# Shaping a minibinder against a single-stranded DNA-binding protein

The target is a single-stranded DNA-binding protein from Erysipelotrichaceae, possibly one domain of it. Its site combines beta strands and neighboring loops, and the binder is a 90-residue miniprotein. All structures and outcomes here are computed, so every verdict on binding is a prediction.

Target sequence: MNQFCLVGKIASLPDLAVSKSGWKSCNVLLEVERPFTNSKGIYESDLINLEVWRGAAETLCAAARLGSWITARGRIQASRPHEREGTSNPCYTLVAEKIEYIH

Starting binder: QEFSFSFYGIPSSGVMPVEYKGKKYALSYSQYENENGDVVLKVNAFLYEDGKIVKDARDSIKYKDFDSLDEDKIEDELEKKFNKLIKELQ

Predicted structure:
Amino acid sequence: MNQFCLVGKIASLPDLAVSKSGWKSCNVLLEVERPFTNSKGIYESDLINLEVWRGAAETLCAAARLGSWITARGRIQASRPHEREGTSNPCYTLVAEKIEYIH
Amino acid sequence: QEFSFSFYGIPSSGVMPVEYKGKKYALSYSQYENENGDVVLKVNAFLYEDGKIVKDARDSIKYKDFDSLDEDKIEDELEKKFNKLIKELQ
């Protein structure tokens, strides 16, 4: 099983990228509040990048507004690791497969 | 007093939490290729107060022949953009 589910606010507007072969994609930042408080009683937020493909990317680029709420479901993929001092650190990409726009 | 960082093989996107002069920021970048084959690096900075984003700033860099460029020069220009954005948020 490889799934994520997030609810959050759009923190940056996506830009549609089109490859030479016509594949479409975009990246969007989602602000997601943690469901628990820190030691000072404050709910902190995380910025999470979502990678979106094809028709979902087109729809998101057309519909996205800063501060709009969405749900995102998809899979976590390993990305190319960064090399530093003889070690590789794994990087991960969240690929959104379904996005719902909250009214 | 400027923020600095380094890359190896600039990834297509990233979000980096940073602390600078006692304030917390998130720096983000994304890379995409437009219809003309130009590579655009889209950069953002976000200022956190009490765990929430209270300000943001953005900028971009466009390259016509990205594959032939020196990675060190790309990193330098990106670093300059992030330092500019952090200054704008202060």

Each design is made from, and compared with, the best so far, called the working design. Substitutions are always in the binder.

1. What does Ile10 to Glu do, at a loop position with no steady target contact? The design ranks higher and becomes the working design. Glu10 grazes the target's Arg84 and Asn89, while binder Tyr32 leaves target Ala17. An acid may suit the arginine's neighborhood, though the contact is faint.

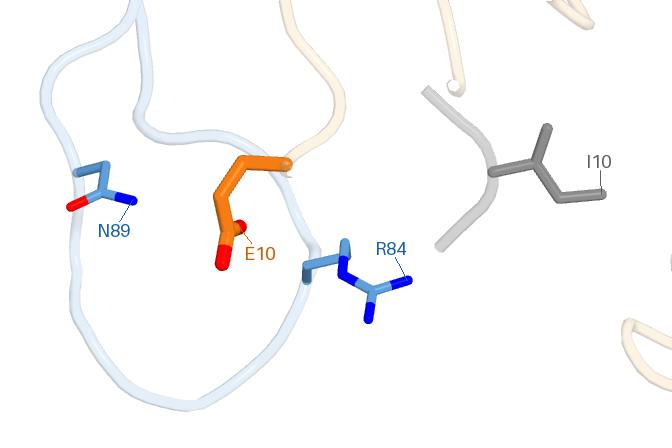
Ile10 to Glu near target Arg84 and Asn89, with the old binder laid onto the new pose (old side chain gray, new orange, target residues blue). Here and below, any dashes link polar atoms that lie close in one sampled model; the text follows the consensus of the predictions, so the two can differ.

2. How do Pro11 to Phe, Ala26 to Ser, Tyr32 to Phe and Lys52 to Arg fare together? On the target, Pro11 brushes Arg84, Ala26 brushes Leu47, Tyr32 rests on Asp15, and Lys52 pairs with Glu33 and contacts Ile42 and Tyr43. The ranking hardly moves, so the working design stays. In a shifted pose, Arg52 keeps the salt bridge and Phe32 adds target Ala17, but binder Val15 leaves target Leu47. Gains and losses may cancel.

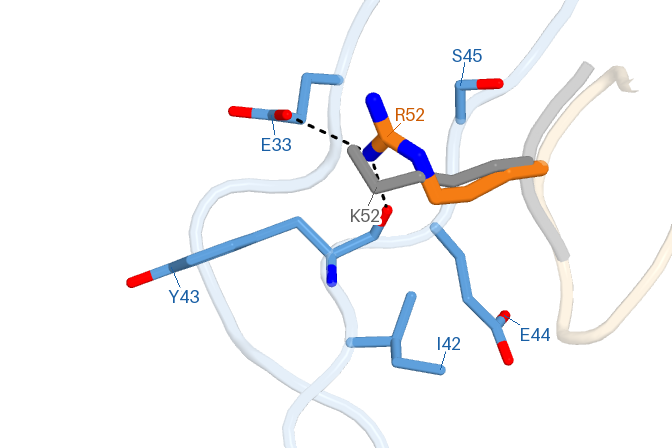
Lys52 to Arg, with target Glu33, Ile42, Tyr43, Glu44 and Ser45.

3. What follows from Phe7 to Pro, Ser13 to Gly, Gly51 to Ala and Lys52 to His? Phe7 has no steady partner. Ser13 skims the target's Asn49 and Tyr92, Gly51 bonds backbone to backbone with its Ser45, and Lys52 pairs with its Glu33. The predicted effect is strongly negative, and the design is dropped. No reliable pose emerges. Alanine may strain a turn that needs glycine, and histidine is mostly uncharged, but no substitution is isolated.

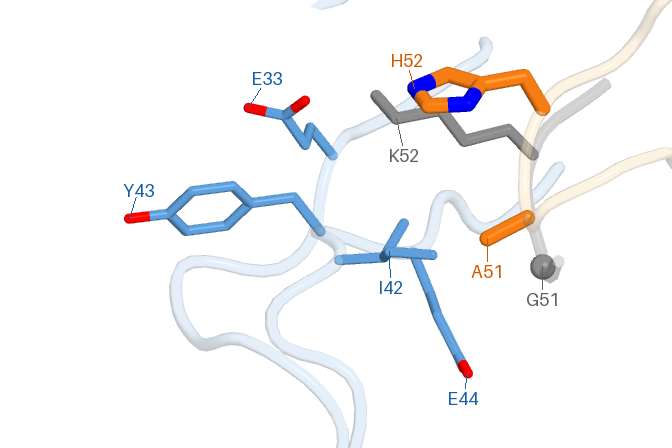
Lys52 to His and Gly51 to Ala, with target Glu33, Ile42, Tyr43 and Glu44.

4. Pro11 lightly touches target Arg84, so what does Pro11 to Arg bring? The predicted effect is neutral, and proline stays. Arg11 forms a salt bridge with target Glu51 and binder Ser13 hydrogen-bonds to target Asn49. However, the pose shifts and binder Val15 loses target Leu47, perhaps offsetting both.

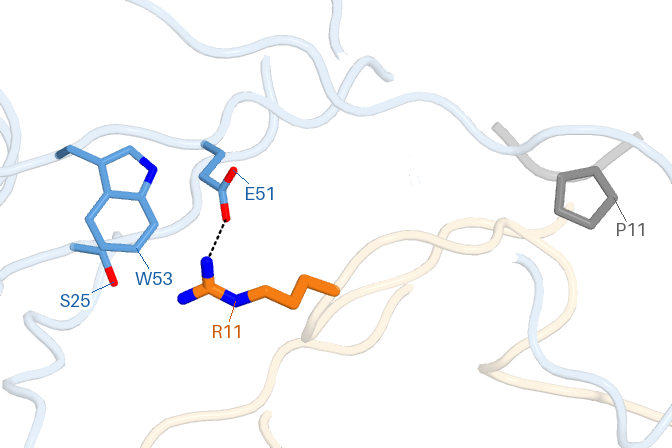
Pro11 to Arg near target Ser25, Glu51 and Trp53, with the old binder laid onto the new pose.

5. How does Tyr32 to Arg fare, where the second strand lies against target Asp15? It ranks lower and is discarded. Arg32 contacts the target's Asp15 and Ala17 without forming a salt bridge, and the shifted pose again separates binder Val15 from target Leu47. A flat ring probably fits here better than a flexible, charged chain.

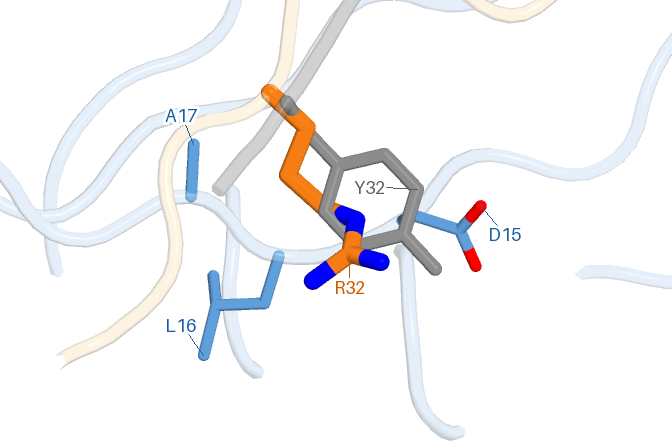
Tyr32 to Arg, with target Asp15, Leu16 and Ala17.

6. What about Glu10 to Met, Ser13 to Val, Phe46 to Leu and Ile53 to Tyr? The first two positions barely reach the target, while Phe46 covers its Ala11, Leu29 and Leu47, and Ile53 meets its Glu31 and Leu47. This design ranks lower and is set aside. Its placement is uncertain. Reshaping the hydrophobic contact is a plausible cause, although the other substitutions may contribute.

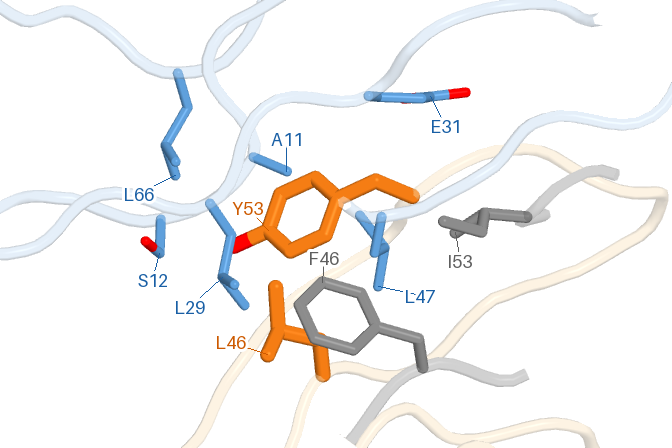
Phe46 to Leu and Ile53 to Tyr, with target Ala11, Ser12, Leu29, Glu31, Leu47 and Leu66.

7. What comes of Phe7 to Glu, Pro11 to Ser, Ala26 to Ser and Ser30 to Asn? Phe7 and Ser30 lack steady partners, while Pro11 and Ala26 graze the target's Arg84 and Leu47, respectively. The predicted effect is positive, and all four carry forward. Glu7 brushes target Arg84, Asn30 hydrogen-bonds to target Asn27, and binder Tyr32 regains target Ala17. Binder Glu33 gains a backbone bond with target Val18 and a salt bridge with target Lys20. The second strand seems better anchored, though no single substitution can be credited.

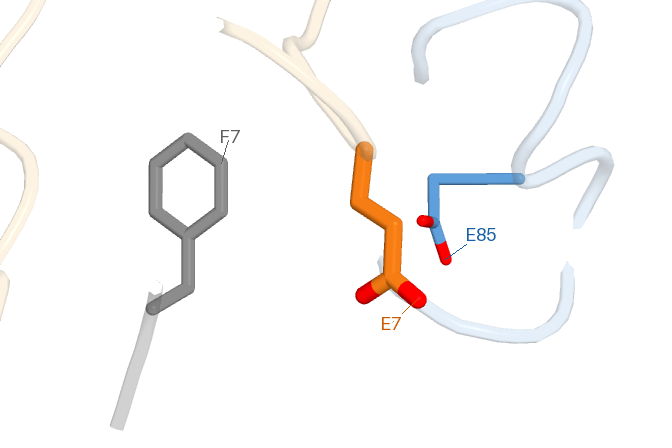
Phe7 to Glu near target Glu85, with the old binder laid onto the new pose.

8. Lys42, on the third strand, forms a salt bridge with target Asp15, so what does Lys42 to Phe do? The design ranks far lower and is dropped. Phe42 still touches Asp15, without the charge pairing. Binder Val15, Asn30 and Glu33 lose the target's Leu29, Asn27 and Lys20, respectively. A bulky ring here may unsettle the surrounding fit.

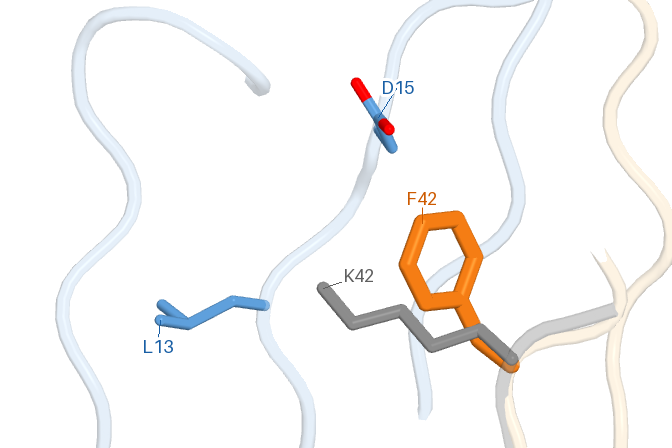
Lys42 to Phe, with target Leu13 and Asp15.

9. How do Tyr32 to Gln and Arg58 to Tyr combine? Tyr32 lies on the target's Asp15 and Ala17, and Arg58 skims its Ala11 and Leu66. The predicted effect is strongly negative, so neither is kept. Gln32 retains only Ala17, and Tyr58 finds no steady partner. The pose shifts, and binder Glu35 replaces Glu33 in bonding to target Val18. Losing the ring may let the strand slip, but Tyr58 could share the blame.

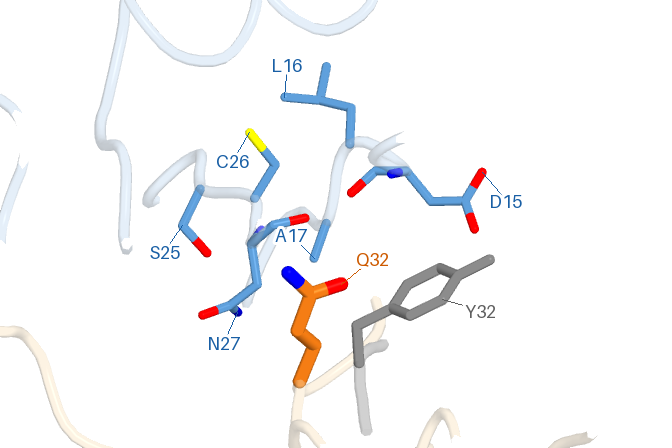
Tyr32 to Gln, with target Asp15, Leu16, Ala17, Ser25, Cys26 and Asn27.

10. What happens with Glu7 to His and Lys42 to Tyr, whose original side chains graze target Arg84 and pair with target Asp15? The design ranks much lower and is not kept. His7 brushes the target's Arg84 and Glu85, and Tyr42 hydrogen-bonds to its Asp15. As with Phe42, the links to target Asn27 and Lys20 vanish, suggesting that an aromatic ring fits poorly here.

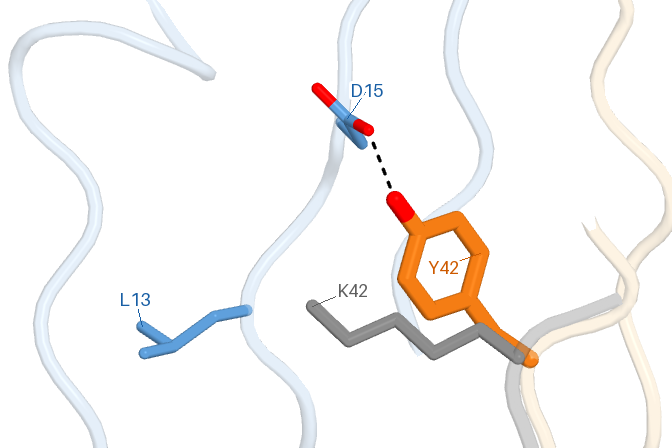
Lys42 to Tyr, with target Leu13 and Asp15.

11. What do Glu7 to Phe and Gly9 to Leu change, in a loop where they faintly touch the target's Arg84 and His82? The ranking holds level, and the working design stands. Leu9 settles against His82, Phe7 has no steady contact, and binder Val15 leaves target Leu29. Glu7 appears dispensable, unless Leu9 compensates.

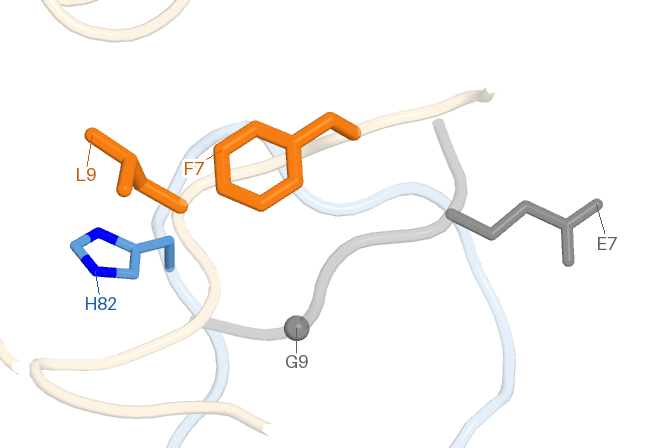
Gly9 to Leu and Glu7 to Phe near target His82, with the old binder laid onto the new pose.

12. Val15 sits on target Leu29 and Lys42 pairs with target Asp15, so how do Val15 to Ile and Lys42 to Asp fare? This design ranks higher and becomes the working design. Ile15 reaches both Leu29 and Leu47 of the target, while Asp42 has no steady contact. In the shifted pose, binder Glu33 loses target Lys20, but binder Glu35 gains target Leu16 and a salt bridge with Lys24, and binder Arg58 meets target Leu66. Fuller hydrophobic packing may help, though neither substitution is isolated. The Asp15 salt bridge proves expendable here, so bulk better explains the aromatic results at position 42.

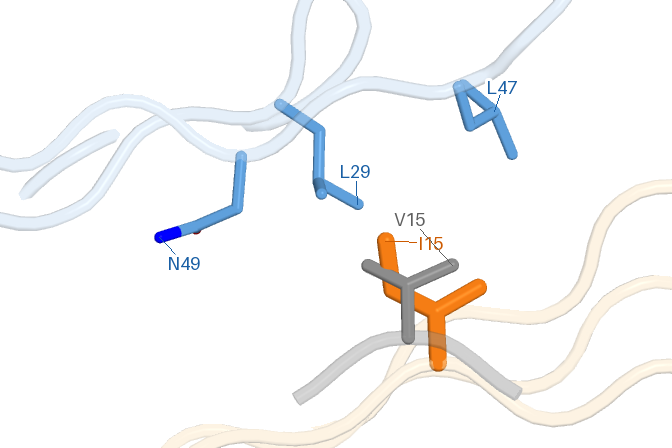
Val15 to Ile, with target Leu29, Leu47 and Asn49.

13. What results from Ile15 to Leu, Phe46 to Val, Asp50 to Tyr and Arg58 to Trp? Ile15 and Phe46 share the target's Leu29 and Leu47, Asp50 pairs with its Lys40 and touches its Ile42, and Arg58 rests on its Leu66. The predicted effect is sharply negative, and the set is discarded. The model cannot place the binder with confidence. Shrinking Phe46 and removing the charge at position 50 are both plausible causes.

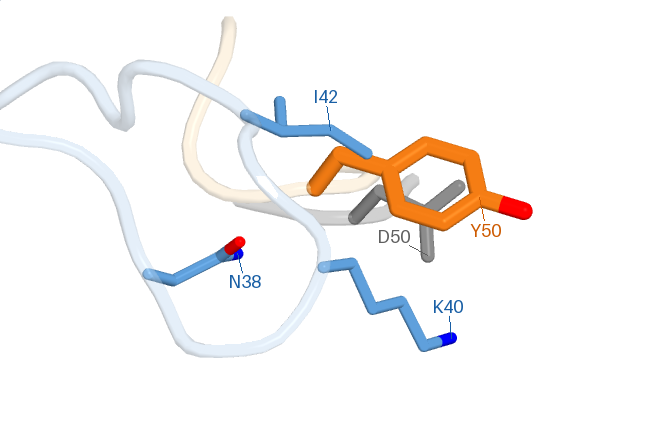
Asp50 to Tyr near target Asn38, Lys40 and Ile42, with the variant laid onto the earlier design's pose.

14. Tyr32 now hydrogen-bonds to target Asp15 and lies across Asp15, Leu16 and Ala17, so what does Tyr32 to Phe do? The ranking is essentially unchanged, and tyrosine stays. Phe32 keeps the packing without the hydrogen bond, and binder Asp42 comes close to the like-charged Asp15. The ring seems to matter more than its hydroxyl.

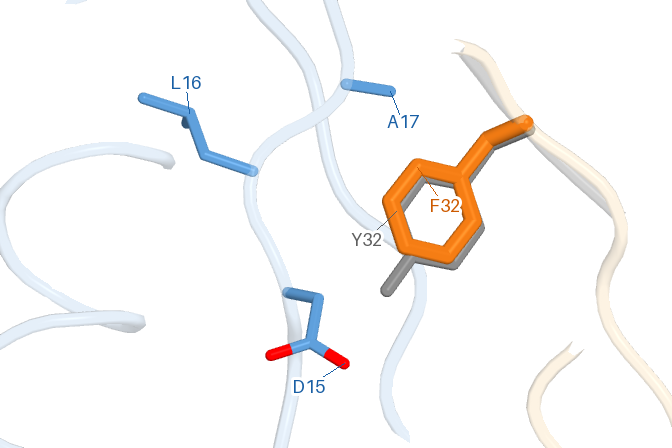
Tyr32 to Phe, with target Asp15, Leu16 and Ala17.

15. What about Ser11 to Arg and Lys64 to Asp, at loop positions without steady target contacts? The predicted effect is neutral, and neither carries forward. The new side chains find no lasting partners either, which probably explains why their charges matter little.

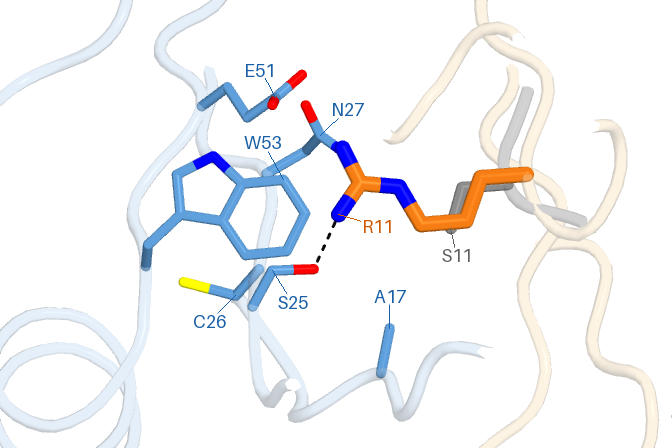
Ser11 to Arg, with target Ala17, Ser25, Cys26, Asn27, Glu51 and Trp53.

16. How do Phe46 to Leu, Tyr48 to Trp, Asp50 to Trp and Ile53 to Asn fare? Phe46 and Ile53 flank target Leu47, Tyr48 skims target Ser45 and Leu47, and Asp50 pairs with target Lys40. The design ranks far lower and is dropped, with no dependable pose. Thinner hydrophobic packing, a lost charge pair or crowding by tryptophan could each contribute.

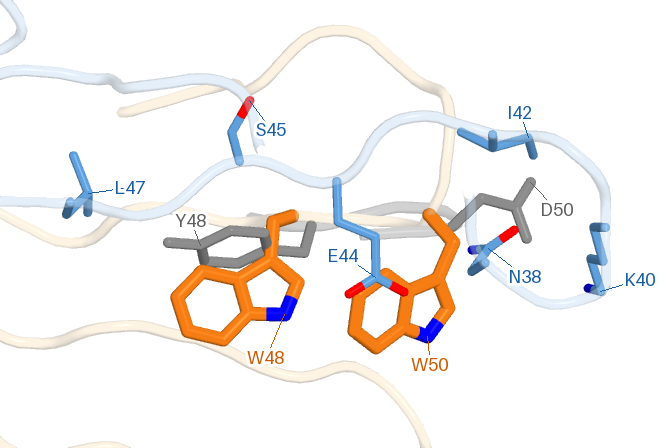
Asp50 to Trp and Tyr48 to Trp near target Asn38, Lys40, Ile42, Glu44, Ser45 and Leu47, with the variant laid onto the earlier design's pose.

Design 12 is the overall best, ranking far above the start with a confidently predicted interface. It carries Glu7, Glu10, Ser11, Ile15, Ser26, Asn30 and Asp42.

Final binder: QEFSFSEYGESSSGIMPVEYKGKKYSLSYNQYENENGDVVLDVNAFLYEDGKIVKDARDSIKYKDFDSLDEDKIEDELEKKFNKLIKELQ

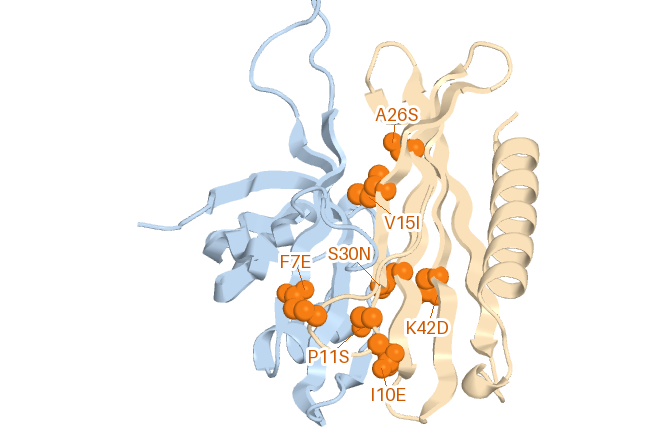
The final complex, with the target pale blue, the binder pale orange and side chains that differ from the start as orange spheres.

The predictions favor hydrophobic binder residues Ile15, Phe46 and Ile53 over the target's patch around Leu29 and Leu47, and an aromatic ring at binder position 32 across target Asp15 to Ala17. Binder Glu33 and Gly51 supply backbone bonds to target Val18 and Ser45. The acidic binder residues Glu35 and Asp50 face target Lys24 and Lys40, while binder Lys52 and Arg58 rest on target Ile42 and Leu66. Glutamate is also favored at peripheral binder position 10.

The predictions disfavor aromatics at binder position 42 and replacing the ring at position 32 with a flexible polar chain. Designs altering binder Phe46, Asp50, Gly51 or Ile53 all lose a reliable pose, although these positions only ever change alongside others.